The target is the coenzyme Q-binding protein COQ10 START domain-containing protein from Alphaproteobacteria.

Target sequence: MTEAVSLIRHSPFSAQQMCDLVRDIDNYSKFVPYCTASRVTSVTEEEGQTVMMADLRVAYKMLRETYTSKIALDNDALTIHVSQANGPFRKLDNRWTFTDTAEGSDIHFYLDFEFGVPLLRQIIQPMMGRVVEKFVSAFEERALTIYS

Starting design, a 90-residue minibinder and the first template: GPGGRIGFAFLLAALDEYIEWRREQFGGDPDDPNYNPEDYEEDIEVGRRFEEAFKRVARNPEPSDEEVRELARLNAELEALAERRERRRQ

Co-folded model of the target and the binder:
């Protein structure tokens, strides 16, 4: 059985700082694993949210793919919802929530997704916690670079 | 069509993490004085075939039943190898 991945990470930086980092998609190619190009292609305001469309290029060995993400930011709640406008998943539901703490902030990360071949998800499911931790760690390490 | 394709960011990350996890759990330490590379040859070869089969299924929006079954067989073989290694450690 496969299930959504949830985790909480602690950051010494404020919720606003971490939210600003995650929404800064134009810079992902500098630190996000496998991302070789990234560009925000539109920004609009819809129903109290900032909505961005972004193209990302991913490379692994000889493989290259580009896909488009839709990113909805709730500026008051400091919540980011990422879905796929086109690309590889049958379903992609990724959510970030940032909450201030006495020592900085908590990063709440949620990921649920489907592939067309259920066996692929079953194979990688035991590793998804490590994968997500590695992905979120890239943002934590980037924050140390840009906010310190 | 293109919308049915298996895509990359999490799948690539997951495959890399799986390969690294296997190395950490079952790959042996070449610096260990008791290290024998022949003890790990089967794991390496099955792992290579598994990676190829995984990528073949992942790249194809409509993989054949045979391709999916081959991936399943190789995954089961890796699991069996992992169980044998774990028993030896106990």

All structures here are models, and whether a change strengthens or weakens binding is likewise a computed prediction that no experiment has checked.

### L11F + L71P

What happens when binder Leu11, in helix 1, becomes phenylalanine and binder Leu71, in helix 3, becomes proline? The variant ranks far worse than the template, which stays as it was. In the template, Leu11 packs against target Phe115 and Ile124, while Leu71 sits against target Leu119 and Ile123. With both substitutions the model no longer settles on a trustworthy placement, so no new contacts can be read. Proline fits poorly inside a helix, which may be part of the trouble, but the two changes came together and can't be separated.

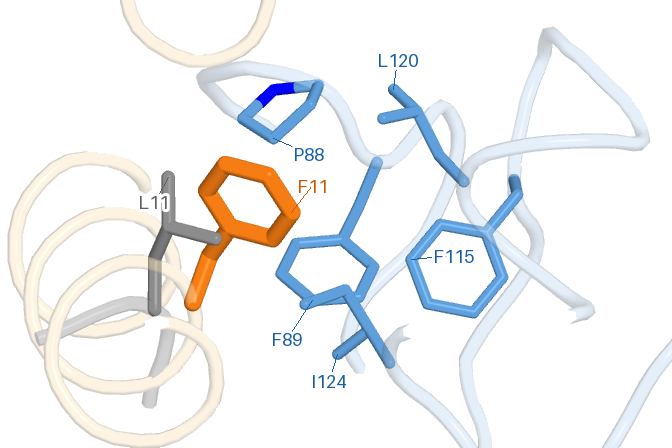
Close-up of L11F, with the old side chain in gray, the new one in orange and target residues Phe89, Phe115 and Ile124 among those in blue. In every panel, a dashed line is a polar contact in that particular model; only those that persist from model to model count as bonds in the text.

### E17A + E51W + F54L + V68M

Can the binder give up two acidic residues, Glu17 in helix 1 and Glu51 in helix 2, while Phe54 (helix 2) becomes leucine and Val68 (helix 3) becomes methionine? Predicted binding is far weaker, and the template is kept. Glu17 forms salt bridges with target Arg130 and Lys134, and Glu51 forms one with target Lys61. Phe54 packs on target Leu120, Ile123 and Ile124; Val68 makes only light contact. The variant has no reliable modelled pose. Alanine and tryptophan carry no charge, so losing the pairing with those basic residues probably hurts, though the share of each substitution is unknown.

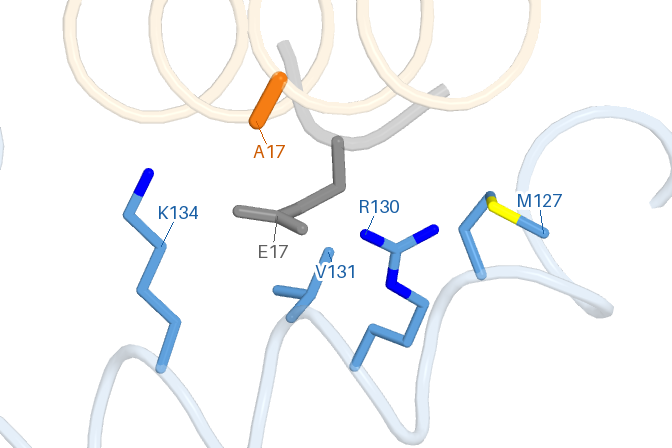
Close-up of E17A, laid onto the earlier design's pose, with target residues Met127, Arg130, Val131 and Lys134.

### A14G + D16E

How much does it matter if two neighbors in helix 1 change, Ala14 to glycine and Asp16 to glutamate? Hardly at all: the variant ranks about level with the template, which is not replaced. Ala14 packs on target Ile124, whereas Gly14 only grazes target Tyr34 and Val131. Asp16 both hydrogen-bonds to and packs on target Tyr60; Glu16 keeps the packing but not the hydrogen bond. The whole pose shifts too. Binder Phe10 leaves target Leu111 for Val32 and Cys35, and Ala9 gains target Tyr67. Gains and losses may roughly cancel, since the acidic charge at position 16 is kept.

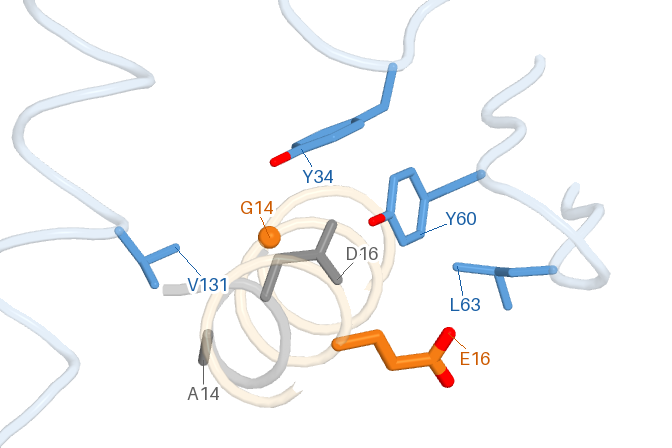
Close-up of D16E and A14G, with the old binder laid onto the new pose, and target residues Tyr34, Tyr60, Leu63 and Val131.

### F8G + D16T + F54L + L71E

What if helix 1 loses Phe8 to glycine and Asp16 to threonine, while Phe54 in helix 2 becomes leucine and Leu71 in helix 3 becomes glutamate? This variant ranks far worse, and the template carries on unchanged. Before the change, Phe8 lightly touches target Val58, Glu65 and Pro88, Asp16 hydrogen-bonds to target Tyr60, and Phe54 and Leu71 both lean on target Ile123. Afterward the model offers no dependable placement. A charged glutamate is a likely misfit beside target Leu119 and Ile123, but with four changes at once it can't be singled out.

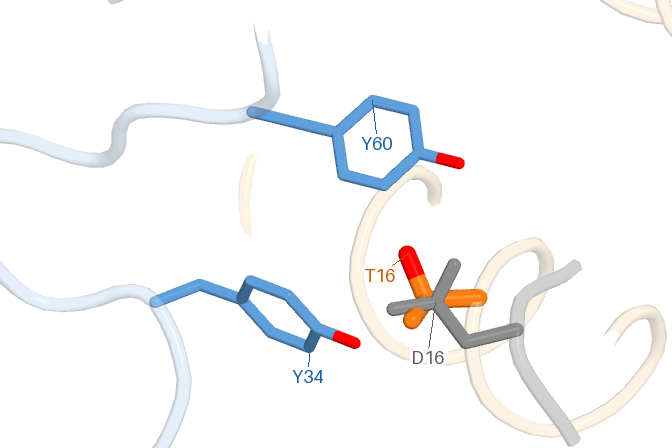
Close-up of D16T, laid onto the earlier design's pose, with target residues Tyr34 and Tyr60.

### Y18W + N75Y

Does a larger aromatic ring help at position 18 of helix 1, with Asn75 in helix 3 turned into tyrosine as well? Predicted binding is essentially unchanged, so the template stays. Tyr18 packs on target Met127, and Trp18 does the same. Asn75 packs on target Ile123, and so does Tyr75. Both new side chains are bulky and aromatic, yet each meets the same target residue as before, which fits the flat result.

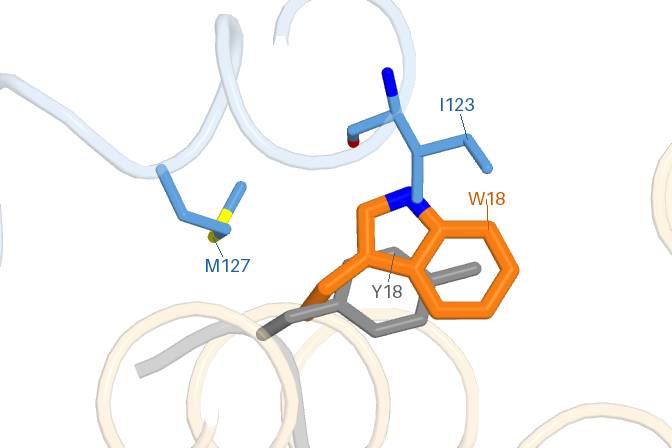
Close-up of Y18W, with target residues Ile123 and Met127.

### G4N + R5A

What can the start of the binder do if Gly4, in the leading loop, becomes asparagine and Arg5, at the beginning of helix 1, becomes alanine? The variant ranks better, and both substitutions pass into the new template. Gly4 has no steady contact with the target. Asn4 packs on target Tyr67, Gln84 and Asn86, its side chain hydrogen-bonds to Asn86, and its backbone hydrogen-bonds to target Ser69. Arg5 only brushes target Gly87 and Pro88, while Ala5 packs on target Leu56 and Tyr67. Asparagine's polar side chain plausibly suits this polar stretch. The pose also shifts, however, and the pair was not tested apart.

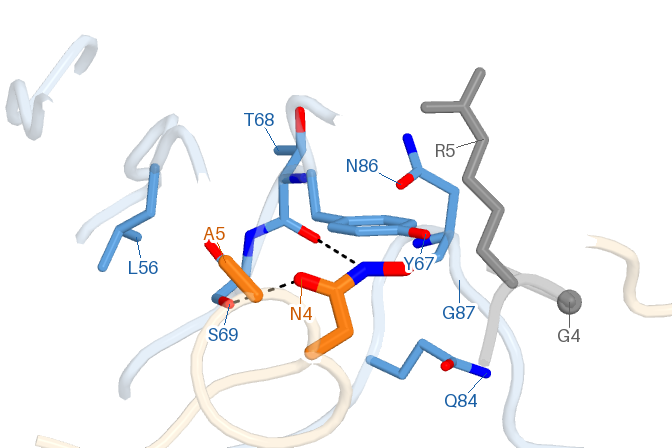
Close-up of G4N and R5A, with the old binder laid onto the new pose, and target residues including Leu56, Tyr67, Ser69, Gln84 and Asn86.

### A9F + A14G

Could helix 1 use a large ring at position 9 if position 14 shrinks to glycine? Predicted binding is stronger, and the template now carries both A9F and A14G. Ala9 packs on target Tyr34, Val58 and Phe135; Phe9 keeps Tyr34 and Phe135 and exchanges Val58 for Pro33. Gly14 gives up Ala14's packing on target Ile124 and merely skims its surroundings. Elsewhere, binder Leu11 gains target Leu120, Glu17 gains Val131 and Trp21 gains Met127. The larger nonpolar side chain at position 9 may help in this greasy area, but the credit belongs to the pair.

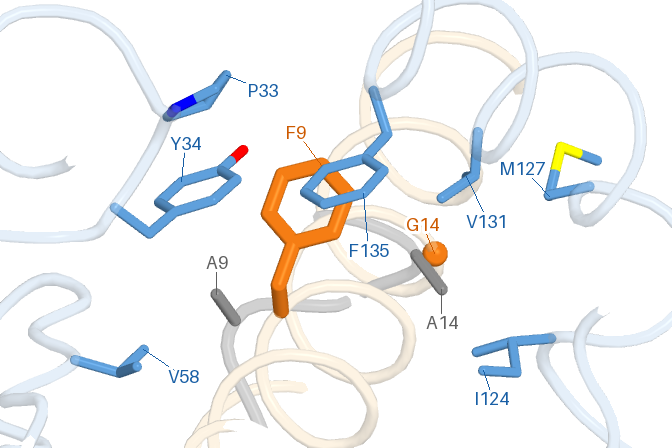
Close-up of A9F and A14G, with target residues including Pro33, Tyr34, Val58, Ile124 and Phe135.

### G3M + K55W

Is there more to gain by giving loop residue Gly3 a methionine side chain and replacing Lys55, in helix 2, with tryptophan? The variant ranks about the same, and the template is retained. Gly3 lightly touches target Ser69, while Met3 packs on target Tyr67 and Pro88. Lys55 packs on target Tyr60 and Leu63; Trp55 keeps only Leu63. Binder Arg59 also loses Leu63, and Glu51 no longer packs on target Lys61. The new nonpolar contacts at position 3 may be offset by those losses around helix 2.

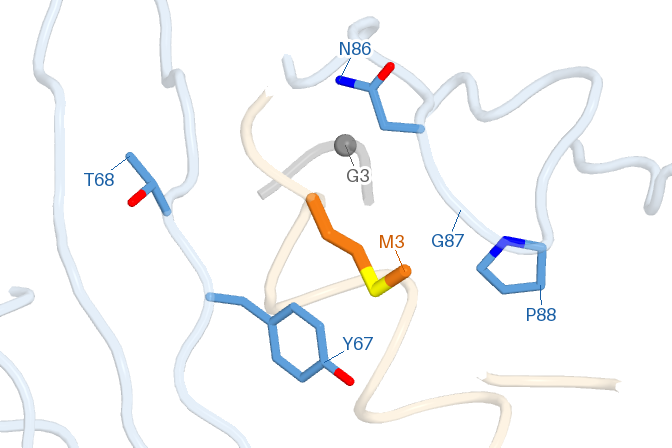
Close-up of G3M, with the old binder laid onto the new pose, and target residues including Tyr67, Asn86, Gly87 and Pro88.

### L15H + I19L

How sensitive are two lightly placed residues of helix 1, Leu15 and Ile19, to becoming histidine and leucine? Very, according to the model: predicted binding is far weaker, and the template does not change. Yet the local contacts move little. Leu15 and His15 both just touch target Tyr60 and Ile124, and Ile19's slight touch on Tyr60 disappears with Leu19. Farther away, binder Glu51 loses its contacts with target Tyr60 and Lys61. Histidine is more polar than leucine, which may count against it here, but the contacts don't account for so large a drop.

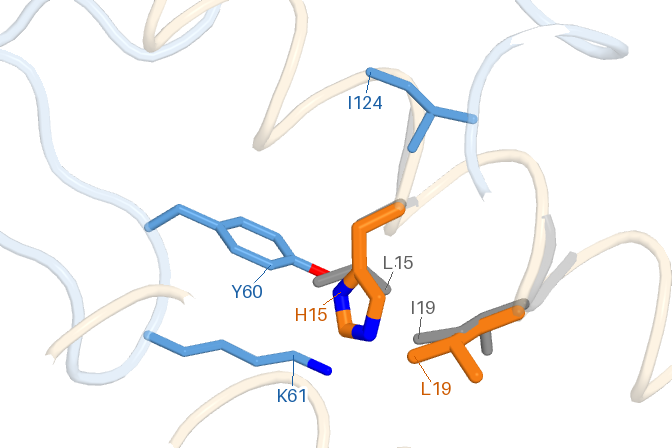
Close-up of L15H and I19L, with target residues Tyr60, Lys61 and Ile124.

### G3L + L71F

Do bigger nonpolar side chains pay off at loop position 3 and helix 3 position 71, as leucine and phenylalanine? The variant ranks worse, so the template holds. That is surprising from the contacts alone. Leu3 packs on target Tyr67, Asn86 and Gly87, and its backbone hydrogen-bonds to the backbone of target Thr68 and Ser69, where Gly3 had only a faint touch on Ser69. Phe71 keeps Leu71's partners, target Leu119 and Ile123, and adds Val117 and Leu120. Phenylalanine's extra size might strain the packing around it, but the contacts do not show this.

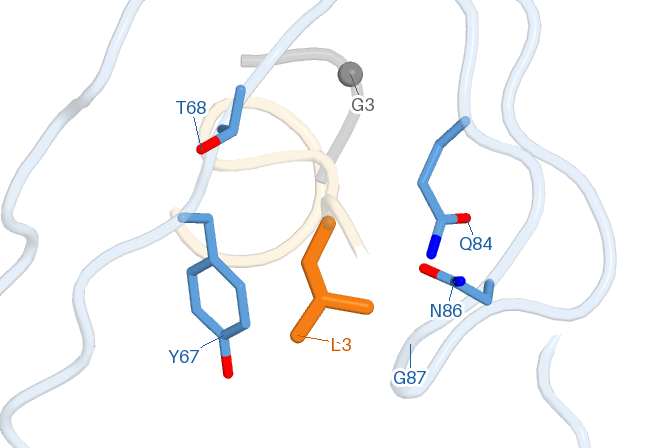
Close-up of G3L, with the old binder laid onto the new pose, and target residues including Tyr67, Thr68, Gln84 and Asn86.

### G3P + I6F + G7A + W21M

What does a broader rework of the binder's first stretch bring, with Gly3 to proline in the loop and Ile6 to phenylalanine, Gly7 to alanine and Trp21 to methionine in helix 1? Predicted binding is stronger, and all four substitutions join the template. Pro3 packs on target Tyr67 and Phe115. Phe6 packs on target Leu56, Val82 and Leu92, where Ile6 had only light contacts, and Ala7 packs on target Phe113 and Phe115. Met21 still meets target Met127, as Trp21 did. Added nonpolar bulk at positions 3, 6 and 7 likely suits these mostly nonpolar neighbors, though no single change can claim the gain.

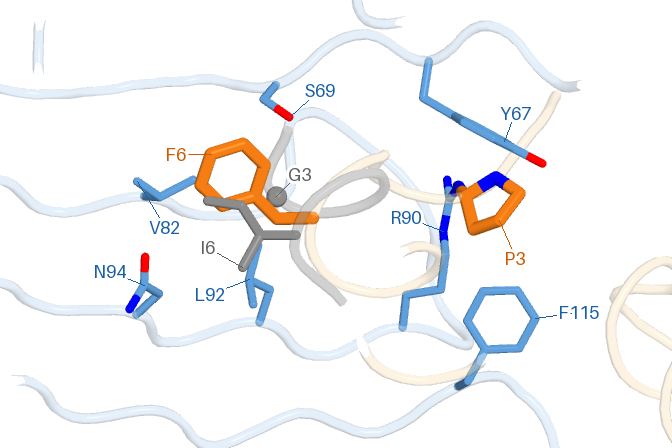
Close-up of I6F and G3P, with target residues including Tyr67, Val82, Leu92 and Phe115.

### P2E + A58M

Can loop residue Pro2 take a negative charge, as glutamate, while Ala58 in helix 2 grows into methionine? The variant ranks worse and the template is unchanged. Pro2 packs on target Tyr67, and its backbone hydrogen-bonds to target Arg90. Glu2 keeps neither contact and only grazes target Gln84 and Asn86. Met58, despite its size, touches the target as lightly as Ala58 did. Swapping a nonpolar residue for a charged one may explain the lost packing on Tyr67, but A58M could also contribute to the result.

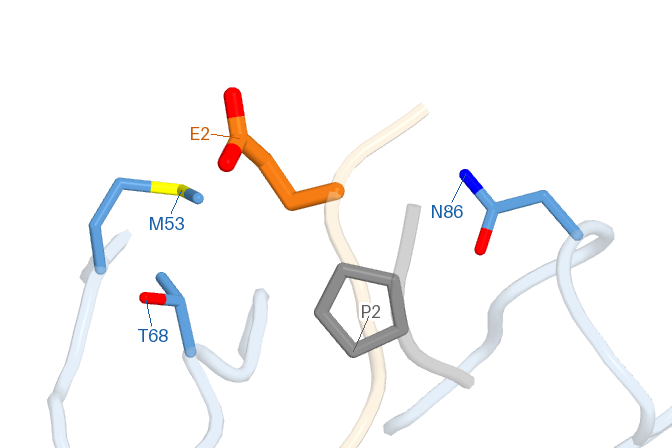
Close-up of P2E, with the old binder laid onto the new pose, and target residues Met53, Thr68 and Asn86.

### D16E + E51Q

What if one acid is lengthened, Asp16 to glutamate in helix 1, and another is neutralized, Glu51 to glutamine in helix 2? Predicted binding is far weaker, and the template remains. Asp16 hydrogen-bonds to target Tyr34 and Tyr60 and packs on both; Glu16 retains only the packing. Glu51 has a salt bridge with target Lys61, while Gln51 barely reaches it. Since glutamine is uncharged, the lost pairing with lysine is a reasonable suspect. D16E left the ranking level when paired with A14G in an earlier template, but that doesn't isolate E51Q here.

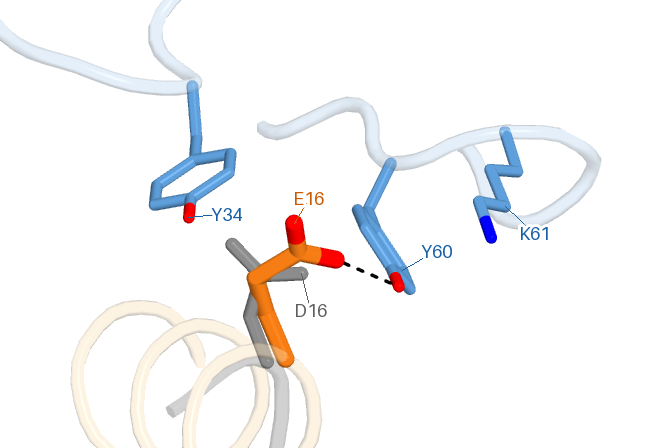
Close-up of D16E, with target residues Tyr34, Tyr60 and Lys61.

### F9I + N75F

Does position 9 of helix 1 need its aromatic ring, or will isoleucine do, with Asn75 in helix 3 becoming phenylalanine? The ranking is about the same, and the template is not updated. Phe9 packs on target Val32, Pro33, Tyr34 and Phe135, whereas Ile9 packs on target Val58. Position 75 stays against target Ile123 with either side chain. Binder Phe8 gains target Val58 and Leu63, while Phe10 loses Met128 and Val131. Isoleucine is smaller but still nonpolar, which may be why the exchange of contacts costs little.

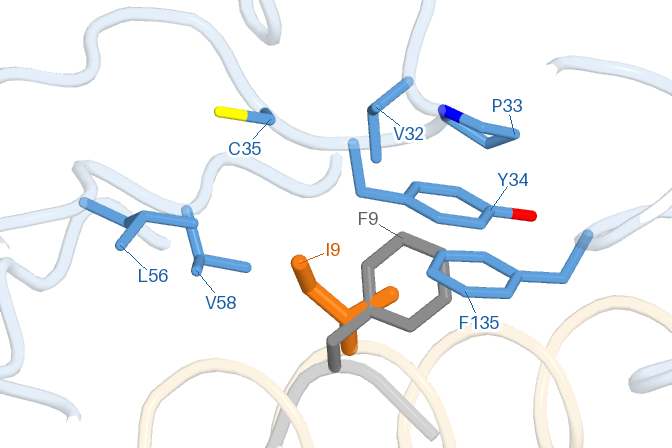
Close-up of F9I, with target residues including Val32, Pro33, Tyr34, Val58 and Phe135.

### P2R + F8V + A13M + A58L

Will a positive charge at loop position 2 help, alongside Phe8 to valine and Ala13 to methionine in helix 1 and Ala58 to leucine in helix 2? The variant ranks worse, leaving the template in place. Arg2 gains a salt bridge with target Glu65 and a hydrogen bond to the backbone of target Thr66. Met13 adds target Pro33, Lys134 and Phe135 to Ala13's partners, and Leu58 packs on target Phe89. Against this, Val8 loses Phe8's packing on target Glu65 and Phe115. Valine is smaller and not aromatic, so that loss may matter, but the changes can't be separated.

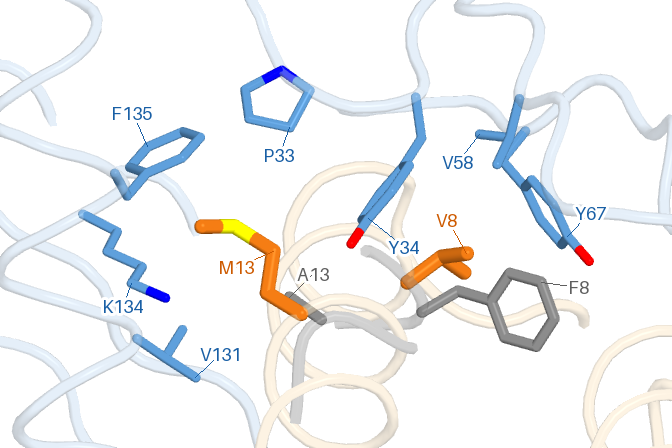
Close-up of A13M and F8V, with target residues including Pro33, Tyr34, Val58, Tyr67 and Phe135.

### F9I + V68I

What does F9I do when its partner is instead V68I, a slightly larger nonpolar residue in helix 3? Predicted binding is stronger, and both substitutions enter the template. Ile9 again trades Phe9's contacts with target Val32, Pro33, Tyr34 and Phe135 for Val58. Ile68 packs on target Val117, as Val68 did. The backbones of binder Pro2 and Ala5 gain hydrogen bonds to target Gln84 and Ser69, while Phe10 loses Met128. The contacts give no clear reason for the gain, and neither substitution was tested alone.

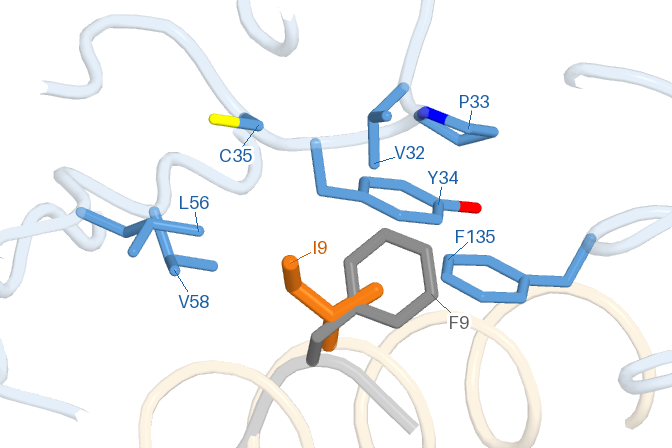
Close-up of F9I, with target residues including Val32, Pro33, Tyr34, Val58 and Phe135.

### The final design

The last template is the best design overall, and it ranks far better than the start. It carries G3P, G4N, R5A, I6F, G7A, A9I, A14G, W21M and V68I.

Final design: GPPNAFAFIFLLAGLDEYIEMRREQFGGDPDDPNYNPEDYEEDIEVGRRFEEAFKRVARNPEPSDEEIRELARLNAELEALAERRERRRQ

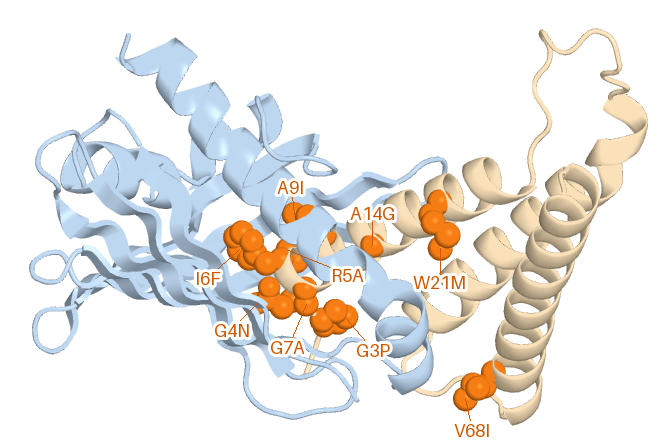
The whole final complex, with the target in pale blue, the binder in pale orange and the side chains that differ from the start as orange spheres.

### What this target wants from a binder

The predictions favor a snug, mostly nonpolar opening stretch. Asn4 reaches target Ser69 and Gln84, while Ala5, Phe6 and Phe8 cover target Leu56, Val58, Tyr67 and Val82. Position 9 accepts a nonpolar residue larger than alanine. Both variants that replaced Phe8, and both that put a charge at position 2, rank worse, always with other changes present.

Acidic residues belong opposite the target's basic ones: binder Glu17 near Arg130 and Lys134, and Glu51 near Lys61. Every variant that removed either charge ranks far worse, though never as a lone change. Asp16 serves target Tyr34 and Tyr60.

Along target Leu119, Leu120 and Ile123, the predictions favor keeping Phe54 and Leu71. Proline, glutamate and phenylalanine at position 71 all appear in variants that rank worse, as do larger residues at position 58. Positions 18 and 75 look tolerant of aromatic residues.

Finally, more contacts don't guarantee a better rank. At position 3, methionine, leucine and proline all pack on target Tyr67, yet their variants rank level, worse and better.